Student: What is the target?

Tutor: It is an EfeO-type cupredoxin-like domain-containing protein from an Actinomycetota bacterium, possibly just one domain of it. An antibody Fv is modelled against a site of strands and loops bearing both hydrophobic and basic side chains. All structures and binding effects here come from prediction, not laboratory measurement.

Student: Here is the target sequence: MFFVATRATLNISSTAFDKSRIVIARNGVLTIRNADRKPYVLTIGATPLTVRAKSSASLRLPQKGTFSIVCAKWPSLVATVVVK

And the starting Fv: VH: QVQLVQSGAEVKKPGSSVKVSCKASGGSFSDHVFGWVRQAPGQGLEWVGSVKPEDGKTNYARKFQGRVTITADKSSNIAYMELTSLRFEDTAVYYCARNEFPELGLFWVLLDDVFAVWGQGTTVTVSS VL: QSALTQPPSASGSPGQSVTISCTGTYNDDDYILVVSWYQQHAGKVPKLMIFENSFRPSGVPDRFSGSKSGNTASLTVSGLQAEDEADYYCSSDEQGTNRLVFGGGTKLTVL

In silico complex, binder last:
């Protein structure tokens, strides 16, 4: 499909994502950018990842599906990534 | 496979400058982070700074702020480190290094501070 | 000085397990220690062994394992072999600054 993005960005500021849902192609690159001065331990599906303060992480998701992005310490940090 | 090939050894006088190059081949350039790490004789590893070629953003160790400039040329796939006002204690091997996409369970991840690929090192000797 | 403290040396006999510690010096409530480990043989370039406290890049033997408890990360080398003799460095981000720091290094000797 020409309409599925191969790159997308999910931004954190003020302990919140800028989007609640993001759609990306299989093997596309999702960048999570943390503009806050504190790090966050995210769980993406069942896999933990720390996004450091004032930094970013870029992910390549090889499996189609719908995966939650959550943070146990900060419940306001929640989103869904849909990999098509 | 990506390779990082660095410029040759340099002998410099105190107060001068050195510019070390790091050419990346066999992989993407703009999306990665290139770091510079030095090691003085008999000493440990010391991070100097990093650059992301995509937007040119840099971070420098406090010790080098004001004396170091790290750049990247996307057209040639070369990263550079320039260190000015050289002192005898700047004598070291200078490594360039790049992050990579290692697998992390469900996904592959590119982390800005994790250096998986290393150049061969460039010896810089500061002597009078 | 490094913000990460490592013992200067460690040793073990072939087949034993050895653990090398890496302790952060920051006591910020928002600090989360996340460590990478590098192996460096004499005269060679560093090699990434562990990232994100406990993950191994492809090609690193599973006898190398990493863990973290509180503000201390640990690298454990089980089934110690002669080729494990090297210097080992931890590294972490200096939280809130986007600056990387290395520990002082640990010289591992295989007896």
């Amino acid at each position: 499909m020409f309409f599925v993005a191969t790159r997308a960005t999910l931004n954190i500021s003020s302990t919140a994502f800028d989007k609640s849902r993001i759609v990306i192609a299989r093997n596309g690159v999702l960048t999570i950018r943390n503009a806050d001065r504190k790090p966050y331990v995210l769980t993406i599906g069942a896999t933990p990842l720390t996004v450091r303060a004032k930094s970013s992480a870029s992910l390549r998701l090889p499996q189609k599906g719908t995966f939650s992005i959550v943070c146990a310490k900060w419940p306001s940090l929640v989103a869904t990534v849909v990999v098509k | 496979q990506v390779q990082l090939v660095q410029s040759g050894a340099e002998v410099k006088k105190p107060g001068s400058s050195v510019k070390v190059s790091c050419k990346a081949s066999g992989g993407s350039f703009s999306d990665h982070v290139f770091g510079w790490v030095r090691q003085a004789p008999g000493q440990g590893l010391e991070w100097v700074g990093s650059v992301k070629p995509e937007d040119g953003k840099t971070n420098y160790a406090r010790k080098f702020q004001g004396r170091v400039t790290i750049t990247a040329d996307k057209s040639s796939n070369i990263a550079y480190m320039e260190l000015t006002s050289l002192r005898f204690e700047d004598t070291a091997v200078y490594y360039c290094a790049r992050n990579e996409f290692p697998e992390l369970g469900l996904f592959w991840v590119l982390l800005d501070d994790v250096f998986a690929v290393w150049g061969q090192g460039t010896t810089v000797t500061v002597s009078s | 000085q490094s913000a990460l403290t490592q013992p200067p040396s460690a040793s073990g006999s072939p087949g034993q397990s050895v653990t090398i510690s890496c302790t952060g010096t920051y006591n910020d409530d928002d600090y989360i220690l996340v460590v990478s480990w590098y192996q460096q043989h004499a005269g060679k370039v560093p090699k990434l062994m562990i990232f994100e406290n406990s993950f191994r890049p492809s090609g690193v033997p599973d006898r190398f394992s990493g863990s973290k408890s509180g503000n201390t990360a640990s690298l454990t080398v089980s089934g110690l072999q002669a080729e494990d003799e090297a210097d080992y460095y931890c590294s972490s981000d200096e939280q809130g600054t986007n600056r990387l720091v290395f520990g002082g290094g640990t010289k591992l000797t295989v007896l």

How are residues named?

Tutor: Numbering runs sequentially along each chain. Binder residues are marked heavy or light, and the rest are the target's.

Student: What does light N98G do?

Tutor: Light N98, in CDR-L3, rests against K54 and hydrogen-bonds to its backbone. The replacement is expected to help, and this variant becomes the current lead. Glycine makes no lasting contact, but heavy L111 now meets R52. Perhaps removing the side chain lets neighbouring loops settle.

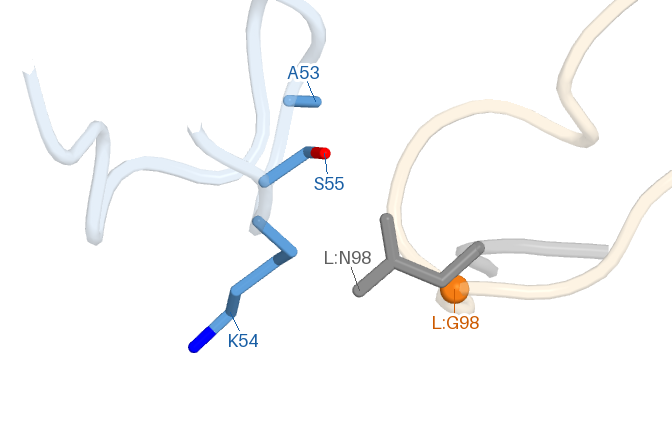
Light N98G near A53, K54 and S55, with the old side chain gray, the new one orange and target residues blue. These views use one predicted model apiece and draw its polar contacts as dashes; a bond that most other predictions lack is treated as absent in the text.

Student: And heavy D113Q?

Tutor: Heavy D113, in CDR-H3, forms a salt bridge with R52. Glutamine is expected to hurt badly. It only grazes R52, and heavy F101 loses R60. A neutral amide probably cannot replace the charge pairing.

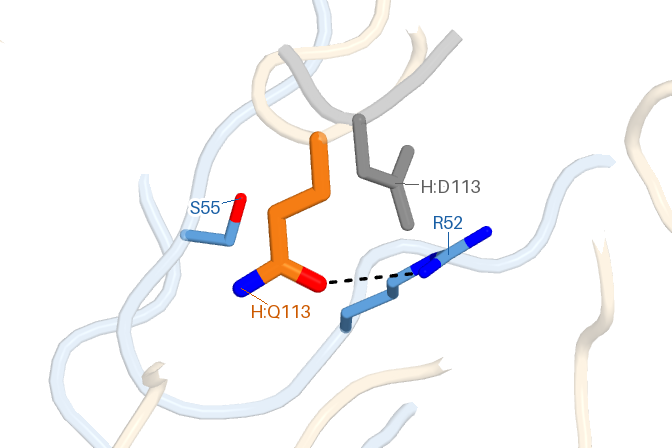
Heavy D113Q with R52 and S55.

Student: What about light I32V?

Tutor: Light I32, in CDR-L1, lies against P39 and V41. No real change is expected, so the current lead stays. Valine reaches both, suggesting the extra carbon is dispensable.

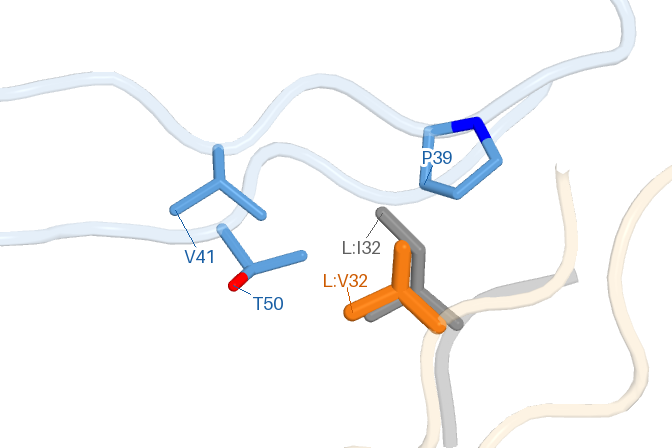
Light I32V with P39, V41 and T50.

Student: Heavy W108D?

Tutor: Heavy W108, in CDR-H3, leans on R60, and their backbones hydrogen-bond. This replacement is expected to hurt. Aspartate keeps those contacts and adds a salt bridge to R60, but heavy F101 loses S58. The broad ring may be worth more than an exposed ion pair.

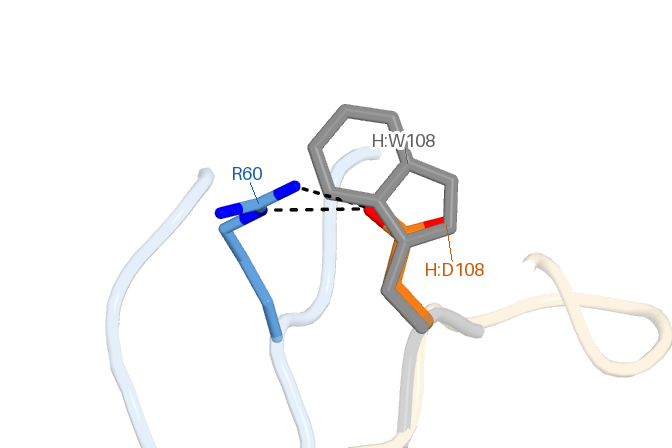
Heavy W108D beside R60.

Student: How does light E52L fare?

Tutor: Light E52, in CDR-L2, also forms a salt bridge with the target's R52. Leucine is expected to hurt a great deal. It merely brushes L49 and T50, and the lost charge pairing is the likely cost.

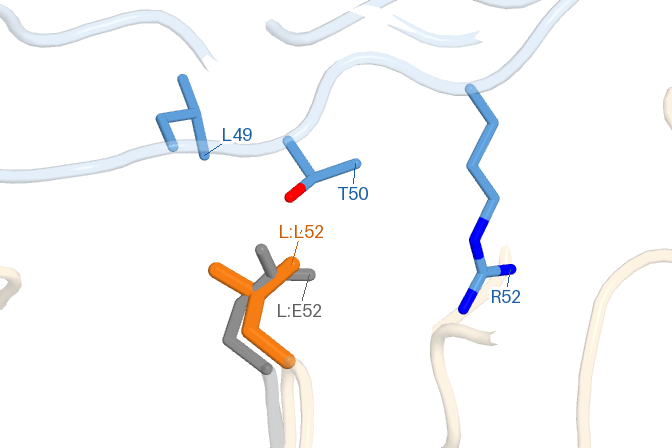
Light E52L with L49, T50 and R52.

Student: And heavy D113E?

Tutor: This lengthens the acid paired with R52. It is expected to hurt, though less than glutamine. Glutamate hardly reaches R52, and heavy F101 loses S58 and R60. Geometry seems to matter as well as charge.

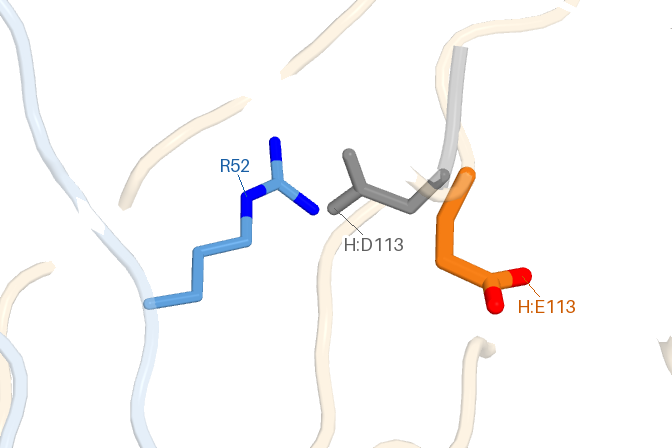
Heavy D113E beside R52.

Student: What about heavy F101W?

Tutor: Heavy F101, in CDR-H3, covers S58, L59 and R60. Tryptophan is expected to help, making this variant the current lead. It keeps those partners and adds V29. The wider ring plausibly buries more surface, even though heavy L110 and heavy L111 lose some packing.

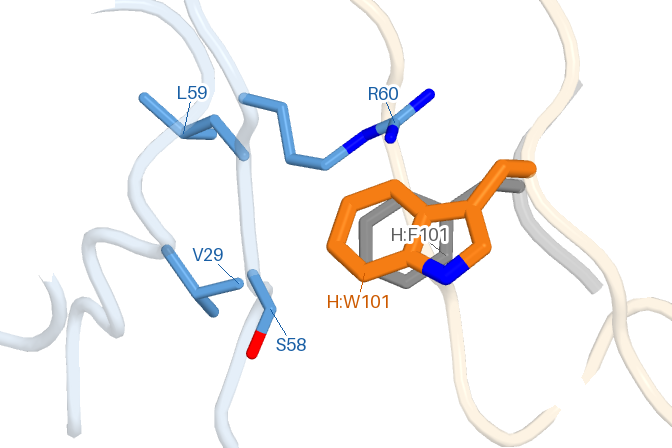
Heavy F101W with V29, S58, L59 and R60.

Student: Heavy D112P?

Tutor: Heavy D112, in CDR-H3, just skims S56. The replacement is expected to help and joins the current lead. Proline only skims S55 and S56, while heavy L111 gains A57. It may steady the loop in a suitable shape.

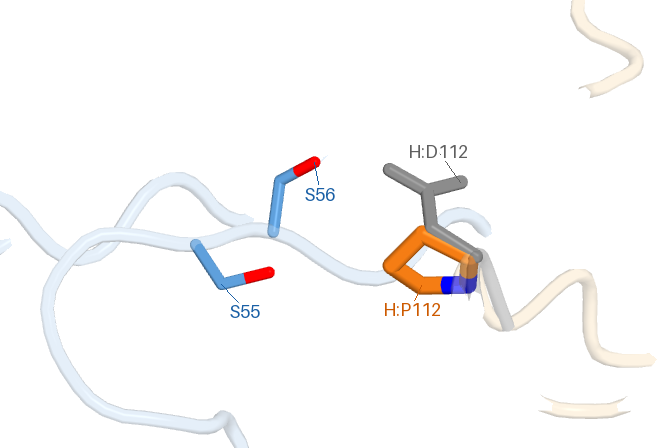
Heavy D112P with S55 and S56.

Student: What happens with heavy W101V?

Tutor: Heavy W101 spans V29, S58, L59 and R60. Valine is expected to hurt severely. It has no steady partner, and salt bridges appearing elsewhere do not compensate. It is probably too short to cover this patch.

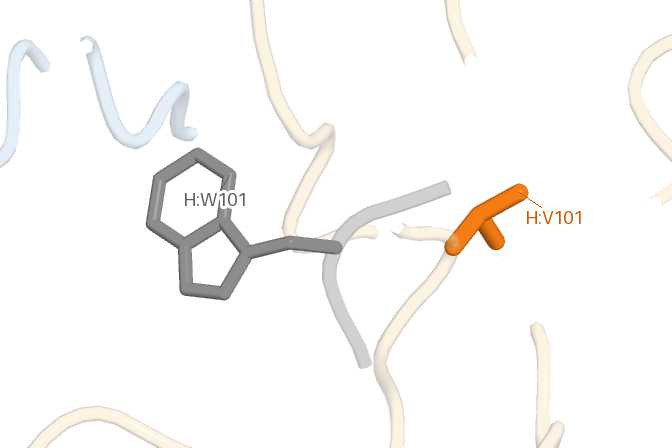
Heavy W101V, with the earlier binder laid onto the new pose.

Student: And heavy L106I?

Tutor: Heavy L106, in CDR-H3, hydrogen-bonds to T47 through its backbone. Little difference is expected, and the replacement is not kept. Isoleucine retains the bond and touches G45, L61 and F67, while heavy L111 loses A57. The changes may cancel.

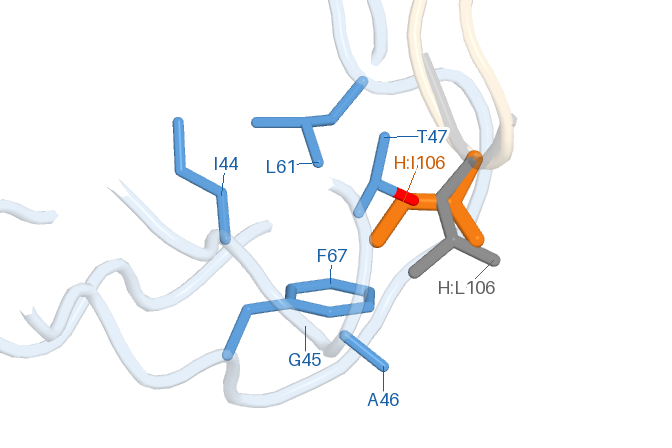
Heavy L106I with I44, G45, A46, T47, L61 and F67.

Student: Heavy D113L?

Tutor: Here a hydrophobic side chain replaces the aspartate paired with R52. That is expected to hurt greatly. Leucine finds no stable contact, and light E52 loses its salt bridge too. Light D93 gains one, but apparently cannot substitute for them.

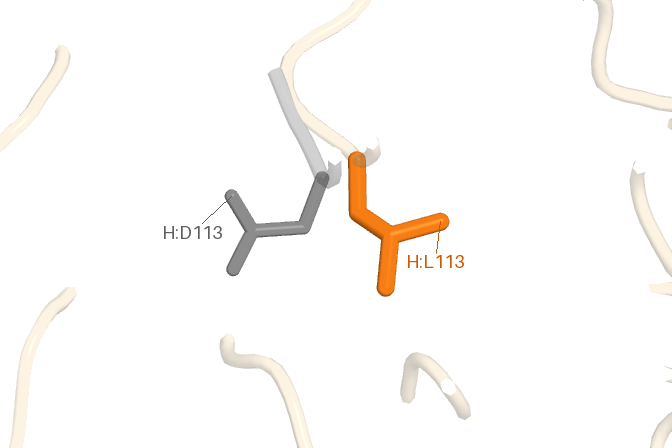
Heavy D113L, with the earlier binder laid onto the new pose.

Student: What about heavy L110I?

Tutor: Heavy L110, in CDR-H3, shares a backbone hydrogen bond with S58. Isoleucine is expected to hurt sharply. It keeps the bond and even rests on S58, so local contacts do not explain the result. Farther away, R52 trades light E52 for other light-chain partners, hinting that branching near the backbone shifts the fit.

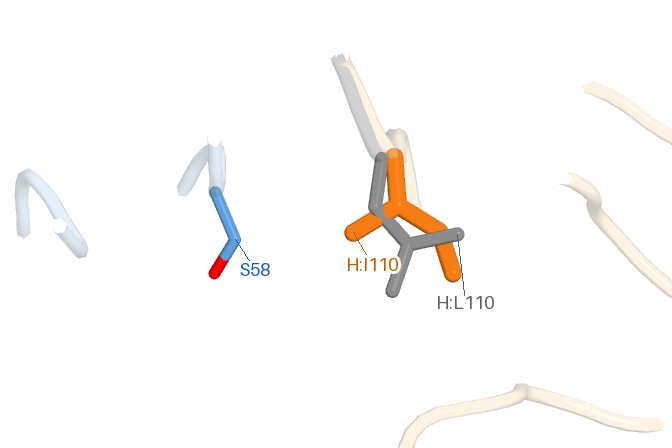
Heavy L110I beside S58.

Student: And light I32V on the current lead?

Tutor: Light I32 still sits against P39 and V41. Again the expected effect is neutral, and the current lead stands. Valine keeps both partners, so either size seems adequate.

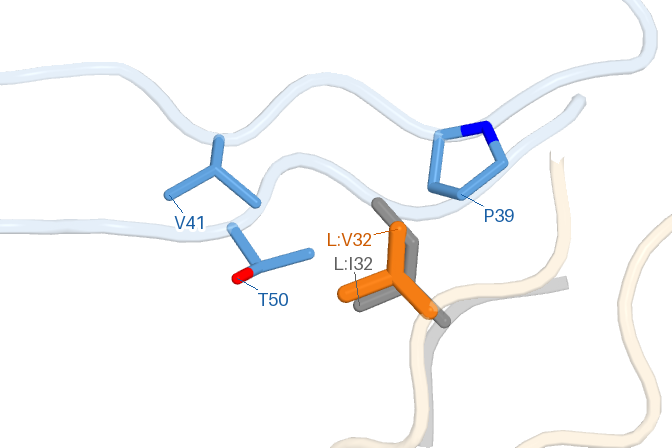
Light I32V with P39, V41 and T50.

Student: Heavy F107Y?

Tutor: Heavy F107, in CDR-H3, nestles among I44, T47, L49, L59 and L61. Tyrosine is expected neither to help nor to hurt, and is not carried forward. It loses L49 but hydrogen-bonds to the T47 backbone, possibly an even trade.

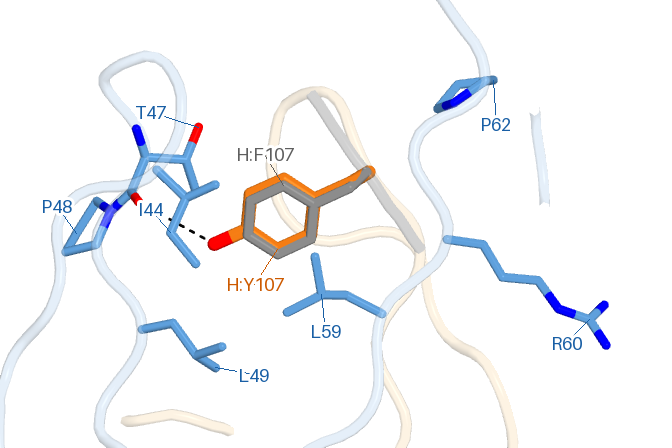
Heavy F107Y with I44, T47, P48, L49, L59, R60 and P62.

Student: How about heavy L104W?

Tutor: Heavy L104, in CDR-H3, touches T47 and L49. The larger residue is expected to hurt. Tryptophan keeps T47 and hydrogen-bonds to the P48 backbone, but it loses L49, as do heavy F107 and heavy V109. Its bulk probably disturbs this hydrophobic cluster.

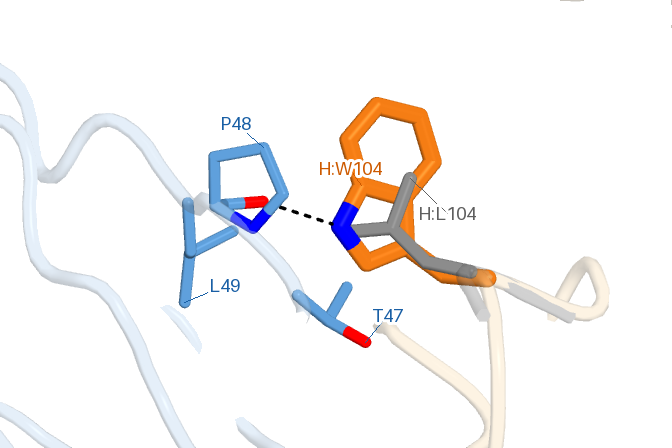
Heavy L104W with T47, P48 and L49.

Student: Heavy D113P?

Tutor: Proline takes the place of the aspartate that bridges to R52. It is expected to hurt badly. The variant has no reliable predicted placement, so its contacts cannot be read. Losing the charge and constraining the backbone could both contribute.

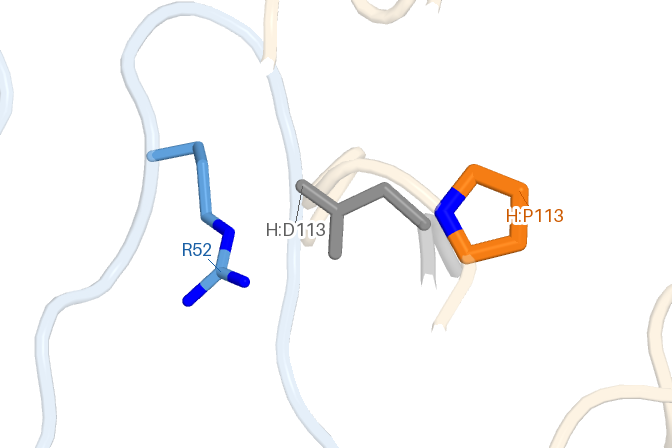
Heavy D113P near R52, with the variant laid onto the earlier design's pose.

Student: And light D93P?

Tutor: Light D93, in CDR-L3, lies against R52 without a salt bridge. Essentially no change is expected, so the current lead remains. Proline scarcely touches R52, suggesting that this acid contributes little.

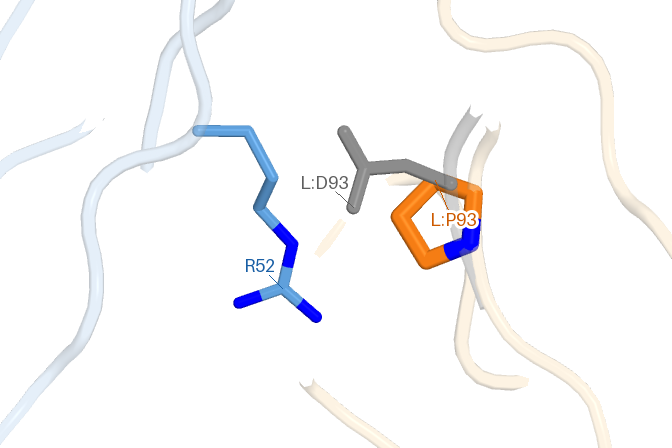
Light D93P beside R52.

Student: What does heavy W101F do?

Tutor: It restores the starting residue where tryptophan covers V29, S58, L59 and R60. The reversal is expected to hurt. Phenylalanine keeps all but V29, supporting the idea that the larger ring's reach matters.

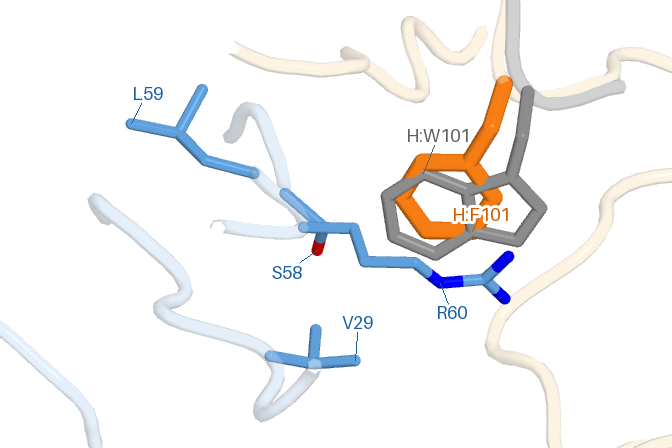
Heavy W101F with V29, S58, L59 and R60.

Student: Which design comes out best?

Tutor: The current lead, carrying light N98G, heavy F101W and heavy D112P. Its modelled interface is confident, and it is predicted to bind far better than the start.

Its sequence is: VH: QVQLVQSGAEVKKPGSSVKVSCKASGGSFSDHVFGWVRQAPGQGLEWVGSVKPEDGKTNYARKFQGRVTITADKSSNIAYMELTSLRFEDTAVYYCARNEWPELGLFWVLLPDVFAVWGQGTTVTVSS VL: QSALTQPPSASGSPGQSVTISCTGTYNDDDYILVVSWYQQHAGKVPKLMIFENSFRPSGVPDRFSGSKSGNTASLTVSGLQAEDEADYYCSSDEQGTGRLVFGGGTKLTVL

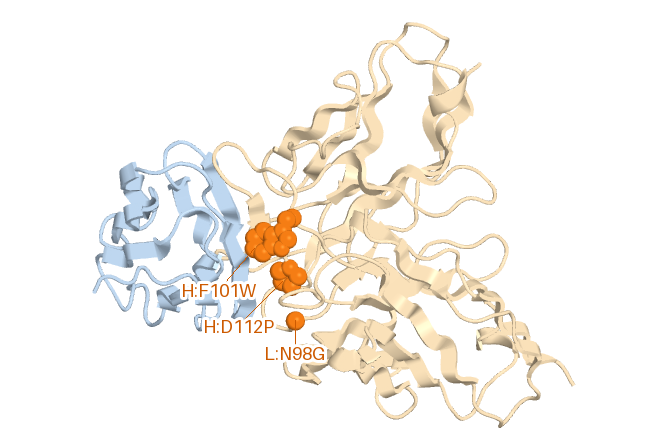
The final complex, with the target pale blue, the binder pale orange and side chains that differ from the start as orange spheres.

Student: So what does this target want from a binder?

Tutor: The predictions favor acids around R52, specifically aspartate at heavy 113 and glutamate at light 52. They also favor broad aromatic rings near R60, with tryptophan at heavy 101 reaching V29 and tryptophan at heavy 108.

The hydrophobic patch around L49 and L59 suits leucine at heavy 104 and phenylalanine or tyrosine at heavy 107, while backbone hydrogen bonds tie CDR-H3 to T47, S58 and R60. Proline at heavy 112 and glycine at light 98 are preferred despite little direct contact. Heavy 106, light 32 and light 93 tolerate the replacements tried.

The predictions argue against removing either key acid, lengthening heavy 113, shrinking heavy 101, or placing aspartate at heavy 108, tryptophan at heavy 104 or isoleucine at heavy 110. A new salt bridge or hydrogen bond does not by itself make a better predicted binder.